# Designing an antibody Fv against a DUF3775 domain-containing protein

The target, a DUF3775 domain-containing protein from Rhodobacterales: MTELAIPPHALRRMIEQLRTLSVADTPSEDAGHDMRRGELQAEIEALDRDQQHELVALLWLGRGDFTDDEWEDAVALARERHVGPCFDYVMSHPMAADELAAGLEEIGHDDVLSDVSR

The starting heavy (HC) and light (LC) chains, each numbered sequentially: VH: EVQLVESGGGLVQPGGSLRLSCAASGFEFEKNYMNWVRQAPGKGLEWVSYISKKSRLTYYADSVKGRFTISRDNAKNSLYLQMNSLRAEDTAVYYCARNNYLSNKGRTRRAIDYWGQGTLVTVSS VL: DIVMTQSPLSLPVTPGEPASISCRSSQSLVDFAGIKRLDWYLQKPGQSPQLLIYLASLRASGVPDRFSGSGSGTDFTLKISRVEAEDVGVYYCMQSFAYRTFGQGTRLEIK

Backbone model:
Amino acid sequence: MTELAIPPHALRRMIEQLRTLSVADTPSEDAGHDMRRGELQAEIEALDRDQQHELVALLWLGRGDFTDDEWEDAVALARERHVGPCFDYVMSHPMAADELAAGLEEIGHDDVLSDVSR
Amino acid sequence: EVQLVESGGGLVQPGGSLRLSCAASGFEFEKNYMNWVRQAPGKGLEWVSYISKKSRLTYYADSVKGRFTISRDNAKNSLYLQMNSLRAEDTAVYYCARNNYLSNKGRTRRAIDYWGQGTLVTVSS
Amino acid sequence: DIVMTQSPLSLPVTPGEPASISCRSSQSLVDFAGIKRLDWYLQKPGQSPQLLIYLASLRASGVPDRFSGSGSGTDFTLKISRVEAEDVGVYYCMQSFAYRTFGQGTRLEIK
């Protein structure tokens, strides 16, 4: 089983937050939406650089650009390629919640998803 | 030899339900994401849904969300599509399609690489 | 949704001559890692679709080398260097960057 530097509960929370933001799909007049967006940004920005690289690598695994056997390669690529602010990169992926969940399934951490599986 | 064989299509009235099946053989079914793709008569291809290896993740096109449910049984090498609240615009040939990891120059990438022959669903009064 | 636009929609070709099919997306299909999330399919008359090209330029197993794919960003091209009778059918591009969207199809016919 691949060990993650990002705590599992933080990943579950980020996936839930991403799904909530996607479902809301309401313009900026919803103060609750702005607050939820700010909470997710703060959560991602609290990750150290190694943890942020893991988050990006999970997205790439979930997209099918790497297999679980290529986890180390995906993390190394995330380190070599600066994607800009991690929050902005994550939000540029319209399927980010699903991609993170799929990445966790690929590396055997899908038990984290028991509360967010749909 | 890889095979995907769809079944369960037929004539159904609007508002009705139908369950499609896809029997897989010749590969390790449980190691592949699976898709449903449809094609209305005389029209182009439309992706419908996919499901991850352990069913933890499912996704649907907006046109079918809330009405269709994708599922799989890895012990039976089978993929399913439960279609409820059917509409005339759901009339199509439904294809089962494998999302496989393809290798080129030492890199592996996931892509839809094999399609079944399809099963026709007709929604008509 | 990412809109995929193919041109031409109908392509009559003399056997032995080259053919070119364009696919344009409403937004870039290339991510930070350089992965180009564009695949090409051929549906021959009366058959199910078959994969020709994945990730913009990689030929699927068994696809003749007269087929080639290129492009980046929002513009992608499928080329057939010398059209043969068995190439007749409808060609679809598909993006897999965000969800999955097919182009309208290009019908290739022998003239």

Every structure and binding effect described here is inferred by computation, not observed in an experiment.

## HC CDR-H2 and the acidic helix

HC Arg56 lies against the target's Glu105 and Asp110, with a backbone hydrogen bond to the first and a salt bridge to the second. Can you tell whether HC R56Y improves affinity? No, predicted affinity drops, and the starting design remains the incumbent, the best so far.

The tyrosine rests against Glu105, Asp110 and Leu113 of the target but keeps neither polar link. In this setting, extra contact for the ring apparently does not repay their loss.

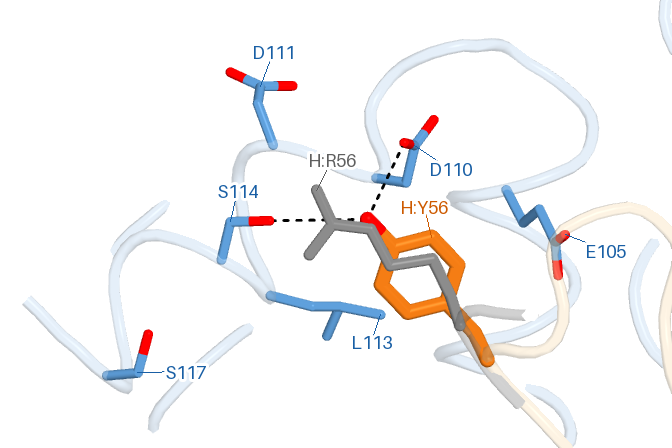
HC R56Y near the target's Glu105, Asp110 and Leu113, with the old side chain gray, the new one orange and target residues blue. In every panel, a dashed line is a polar contact in that particular model; the text follows the consensus of the predictions, so the two can differ.

## The loops around the target's Asp65

In CDR-L1, LC Asp31 forms a salt bridge with the target's Arg63 while sitting near the like-charged Asp65. LC Phe32 touches the target's Val83 and Tyr89, and LC Ile35 leans on its Asp65. If a mutant with LC D31T, F32L and I35N were built, would it beat the incumbent? Probably not; it is predicted to fall far short.

No reliable bound arrangement emerges, so there are no new contacts to read. Losing the salt bridge may matter, but the three mutations cannot be judged separately here.

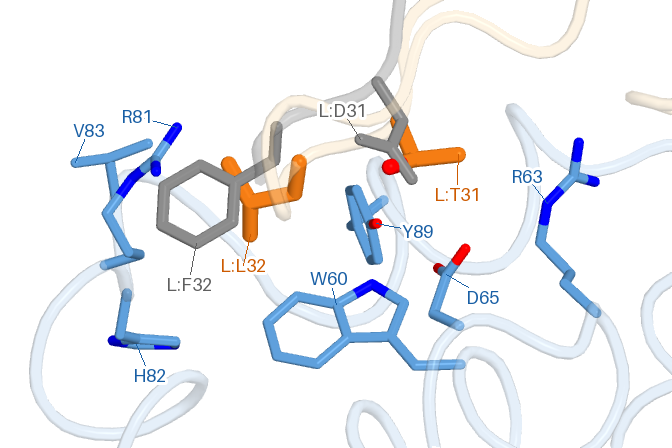
LC F32L and D31T, with the target's Arg63, Asp65, Val83 and Tyr89.

HC Thr108, in CDR-H3, only grazes the target's Gly64, Asp65, Thr67 and Glu70. Does HC T108S reduce affinity? Yes, the prediction is a large reduction.

The mutant cannot be placed on the target with confidence. Serine removes just a methyl group, and such faint contacts do not explain so large an effect.

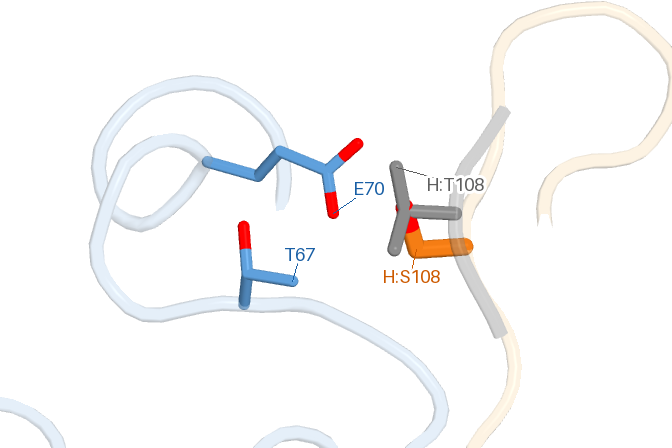
HC T108S beside the target's Thr67 and Glu70.

LC I35N, taken alone, replaces the hydrocarbon side chain that leans on the target's Asp65. Does it give the target a stronger partner than the incumbent? Yes, a stronger one is predicted, and this mutant becomes the incumbent.

LC Asn35 hydrogen-bonds to the backbone of Asp65, and an amide plausibly suits this polar loop better than isoleucine does. The binder also shifts: HC Tyr59 gains a hydrogen bond to the target's Glu99, while HC Arg110 loses one to the backbone of its Gly62. The benefit may therefore be more than local.

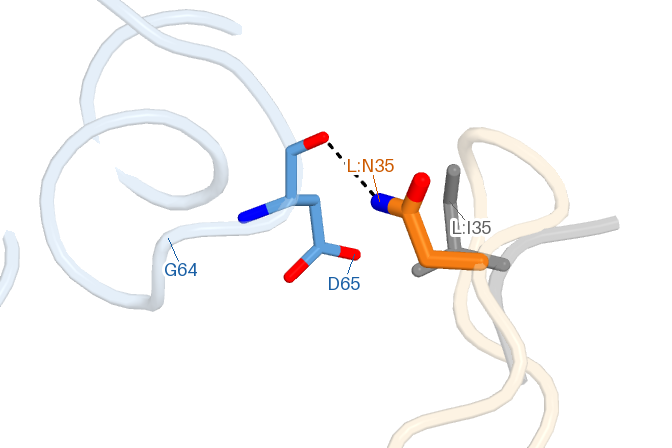
LC I35N by the target's Gly64 and Asp65, with the old binder laid onto the new pose.

The next mutant combines HC Y101N with LC D31G and R37Y. HC Tyr101 touches the target's Thr67 and hydrogen-bonds to its Glu106. LC Asp31 now lies against the target's Asp65, while LC Arg37 forms a salt bridge with that aspartate and a hydrogen bond to the backbone of the target's Arg63. What affinity change would you expect? A large computed decrease, so the incumbent stays.

The model finds no convincing way to seat this mutant. Removing polar partners of both Glu106 and Asp65 could be the cause, though no single mutation can be blamed.

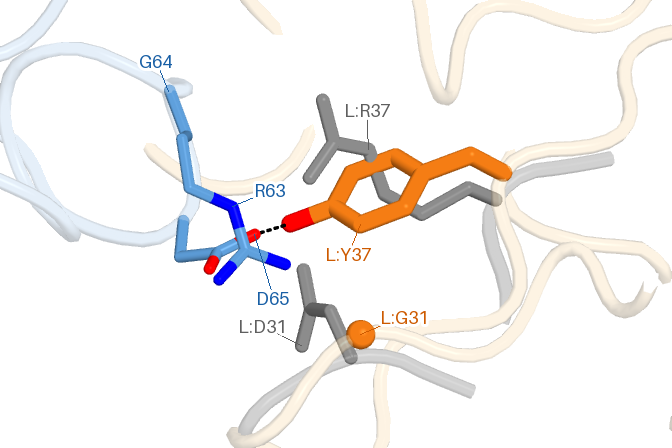
LC R37Y and D31G, with the target's Arg63, Gly64 and Asp65.

## CDR-L1 and the surface around Trp60 and Tyr89

Now take HC R107F with LC F32L and A33P. HC Arg107 just brushes the target's Glu70. LC Phe32 contacts the target's Trp60, Arg81 and Tyr89 and makes a backbone hydrogen bond to its Asp65, while LC Ala33 touches Asp65 and Phe66. Is binding up, down or flat? Up, by prediction, and all three mutations are carried forward.

LC Leu32 nestles against the target's Trp60, Val83 and Tyr89, and LC Pro33 adds Trp60 and Leu77 to the alanine's contacts. HC Phe107 stays as marginal as the arginine was. Fuller hydrophobic packing, perhaps with a loop stiffened by proline, is a reasonable explanation, but the credit belongs to the set.

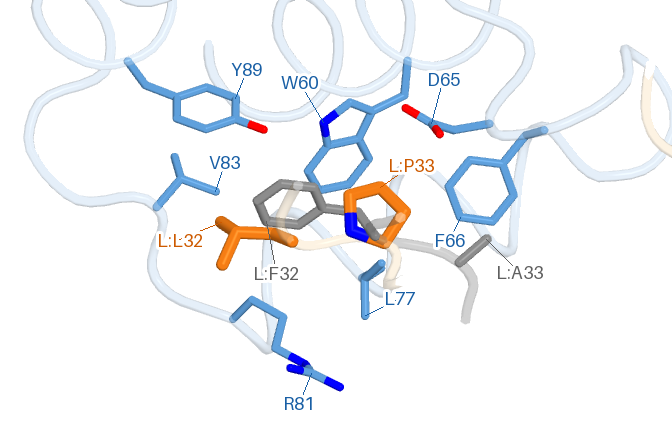
LC F32L and A33P among the target's Trp60, Phe66, Leu77, Val83 and Tyr89.

In this incumbent, LC Asp31 again pairs with the target's Arg63 and also hydrogen-bonds to its Tyr89 and His93, next to the hydrophobic contacts of LC Leu32. HC Lys53 has a salt bridge to the target's Glu106 and a backbone hydrogen bond to its Glu105. Do HC K53S, LC D31Y and LC L32D together improve affinity? No, modelled affinity drops, and the mutant is set aside.

The binder moves. LC Asp32 takes over the bridge to Arg63 but gives up the leucine's packing, and LC Tyr31 lies against Arg63 and His93 and hydrogen-bonds to the target's Glu99. HC Ser53 keeps only the backbone bond. The lost packing and the lost bridge to Glu106 are both plausible costs.

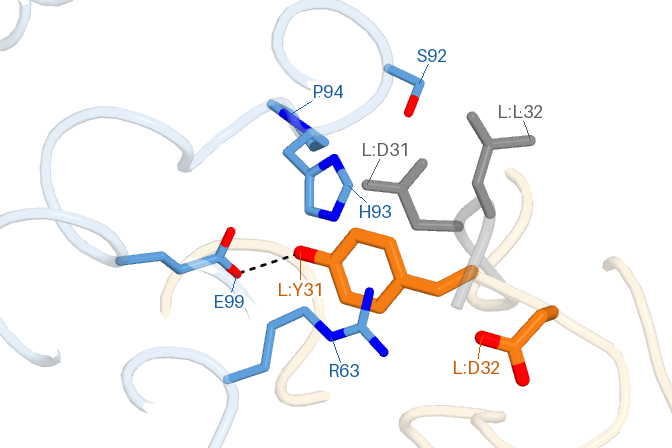
LC D31Y and L32D near the target's Arg63, His93 and Glu99, with the old binder laid onto the new pose.

HC Tyr33 touches and hydrogen-bonds to the target's Glu106. HC Lys54 lies along the target's Glu105, bonds to it through the backbone and forms a salt bridge with Asp110. LC Asp31 holds the polar network just described. Would a mutant with HC Y33W, HC K54Y and LC D31I beat the incumbent? Probably not; it is expected to fall far short.

No trustworthy complex is obtained. All three mutations make polar contact points greasier, which may suit these charged surfaces poorly. Every mutant that replaces LC Asp31 has fared worse, although none changes it alone.

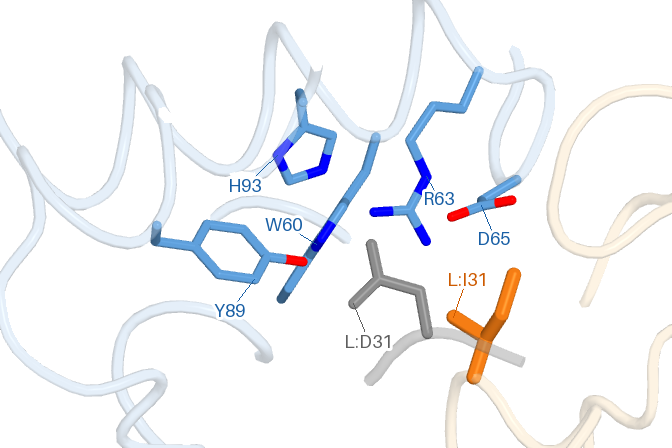
LC D31I, with the target's Arg63, Asp65, Tyr89 and His93.

## The heavy-chain loops along Asp98 to Asp110 and Thr67

HC Leu57 sits against the target's Asp98 and Ala102. Does trimming it with HC L57A reduce affinity? No, it raises predicted affinity, and the mutant is the new incumbent.

Alanine keeps both contacts, and its neighbors gain some. HC Tyr33 reaches the target's Ala102, while HC Ser55 and Arg56 make backbone hydrogen bonds to its Glu105 and Arg19, respectively. The smaller side chain probably lets CDR-H2 settle closer to the helix.

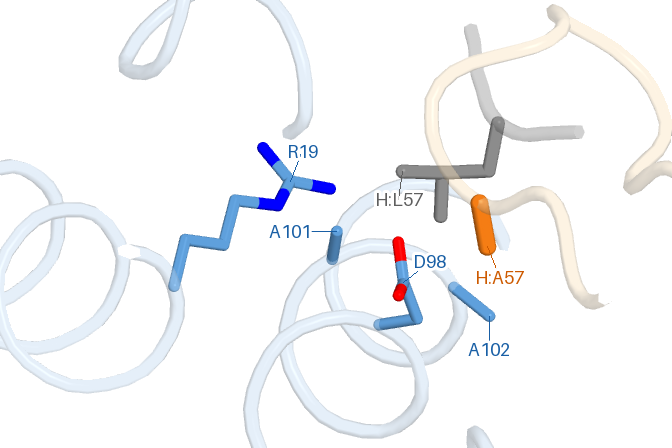
HC L57A facing the target's Asp98, Ala101 and Ala102.

HC Arg56 now lies along the target's Glu105, Asp110 and Leu113. It forms a salt bridge with Asp110, hydrogen-bonds to Ser114 and the Asp110 backbone, and uses its own backbone to bond with Arg19 and Glu105. Does HC R56F give the target a stronger partner? No, an equivalent one by prediction, so arginine stays.

Phenylalanine keeps the packing and both of its own backbone bonds. The side-chain polar links go, as does the bond from HC Ser55 to Glu105. The earlier tyrosine lost its backbone bond, which suggests that backbone contact matters more here than charge, though the two mutants have different backgrounds.

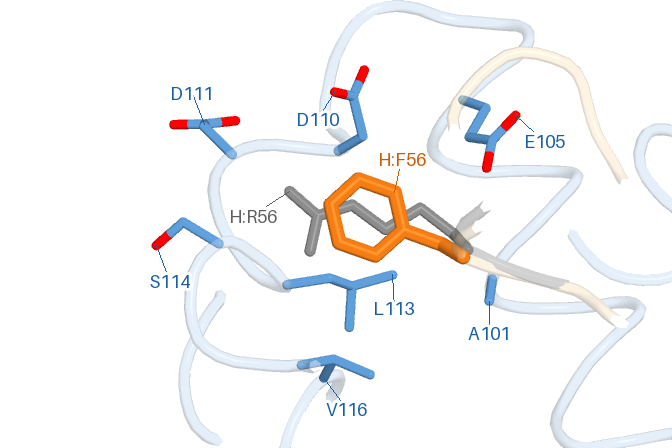
HC R56F near the target's Glu105, Asp110, Leu113 and Ser114.

HC Thr108 by now rests against the target's Thr67. What affinity change would you expect from HC T108S in this incumbent? None to speak of is predicted, and threonine is kept.

Serine makes only glancing contact with Thr67, so that packing seems to be worth little. The same mutation was very costly in the starting design. Perhaps the improved interface tolerates more, but the local contacts do not account for the difference.

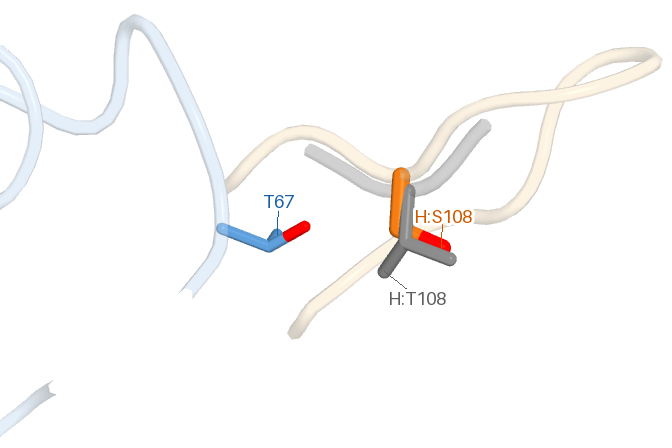
HC T108S next to the target's Thr67.

HC Ser55 meets the target's Glu105 through a backbone hydrogen bond. Is binding up, down or flat after HC S55R? Flat in the model, and the incumbent stands.

Arginine keeps that bond and forms no salt bridge. A positive charge near an acidic surface apparently earns little unless it reaches a partner.

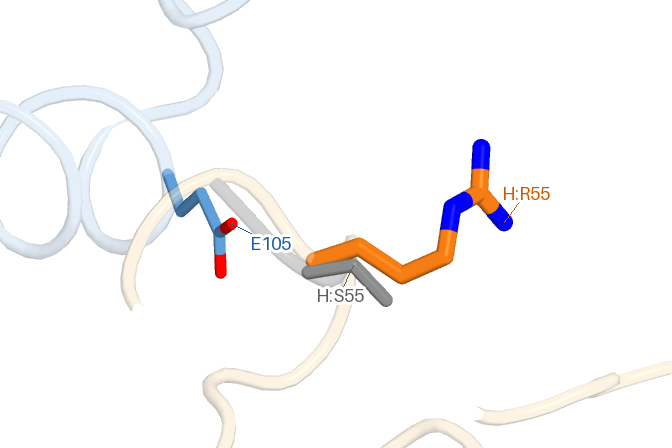
HC S55R beside the target's Glu105.

HC Ser52 hydrogen-bonds to the target's Glu105, and HC Tyr59 covers its Met95 and Asp98. HC Arg110 pairs with the target's Glu106 and bonds to the backbone of its Gly62. Do HC S52K, Y59M and R110K together improve affinity? No, predicted affinity drops sharply, and none is kept.

HC Lys52 presses against the target's Ala102 and Glu105 without the hydrogen bond, HC Met59 loses Met95, and HC Lys110 keeps the salt bridge but loses Gly62. Nearby, the contacts that HC Tyr33 and Ser55 gained with L57A disappear. A long lysine may push the loop back from the helix, but the other mutations could share the blame.

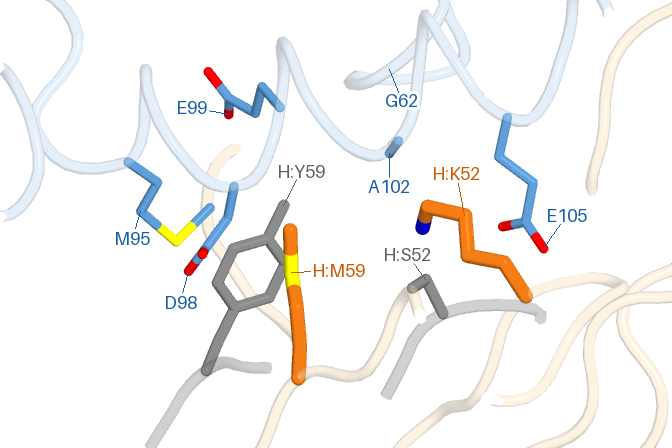
HC S52K and Y59M, with the target's Met95, Asp98, Ala102 and Glu105.

HC Thr58 makes only fleeting contact with the target's Asp98. If the HC T58N mutant were built, would it beat the incumbent? Probably not; they are predicted to be about even, so threonine stays.

HC Asn58 gains a hydrogen bond to Asp98, but through its backbone, and the bond brings no evident benefit.

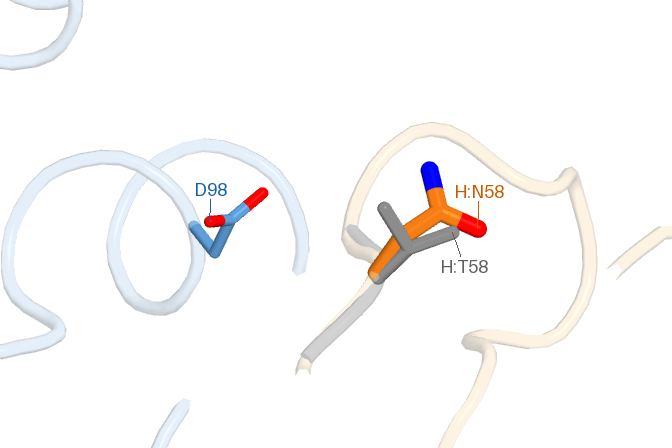
HC T58N near the target's Asp98.

HC T58L puts a hydrophobic side chain on the same threonine position, at the fringe of the target's Asp98. Does it reduce affinity? No, it leaves computed affinity about as it is, and the incumbent is unchanged.

Leucine makes the same backbone bond as asparagine. With such different residues behaving alike, this side chain probably contributes little to the interface.

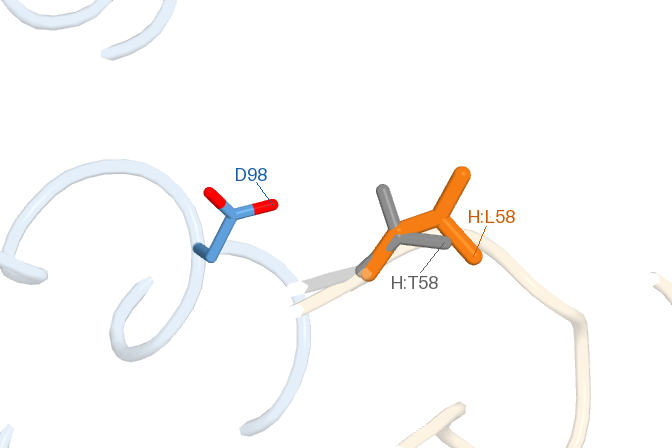
HC T58L near the target's Asp98.

## The whole interface

The best design carries HC L57A and R107F with LC F32L, A33P and I35N. It is predicted to bind far better than the starting design, and its interface is modelled with confidence.

Its sequence is: VH: EVQLVESGGGLVQPGGSLRLSCAASGFEFEKNYMNWVRQAPGKGLEWVSYISKKSRATYYADSVKGRFTISRDNAKNSLYLQMNSLRAEDTAVYYCARNNYLSNKGFTRRAIDYWGQGTLVTVSS VL: DIVMTQSPLSLPVTPGEPASISCRSSQSLVDLPGNKRLDWYLQKPGQSPQLLIYLASLRASGVPDRFSGSGSGTDFTLKISRVEAEDVGVYYCMQSFAYRTFGQGTRLEIK

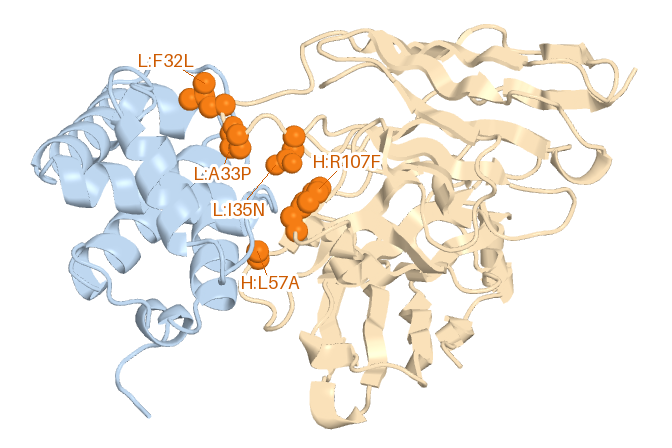
The final complex, with the target pale blue, the binder pale orange and the side chains that differ from the start as orange spheres.

Along the target's acidic helix, the predictions favor a close approach by CDR-H2, with a small residue at HC 57 and backbone hydrogen bonds to Glu105. The best design also keeps HC Ser52 on Glu105, Tyr59 over Met95 and Asp98, and Lys54 and Arg56 on Asp110. HC Tyr33, Lys53, Tyr101 and Arg110 surround the target's Glu106. Support for most of these comes from mutants with several mutations. HC 55 and 58 look tolerant, while an aromatic residue at HC 56 or serine at HC 108 at best breaks even.

On the light chain, the predictions favor an amide at LC 35 to hydrogen-bond with the target's Asp65. They also favor, as groups, keeping LC Asp31 and Arg37 for the target's Arg63 and Asp65, and placing leucine and proline at LC 32 and 33 against its Trp60, Phe66, Leu77, Val83 and Tyr89. They argue against putting charge on that hydrophobic patch, stripping several polar contacts at once, and adding bulk where CDR-H2 meets the target's Ala102.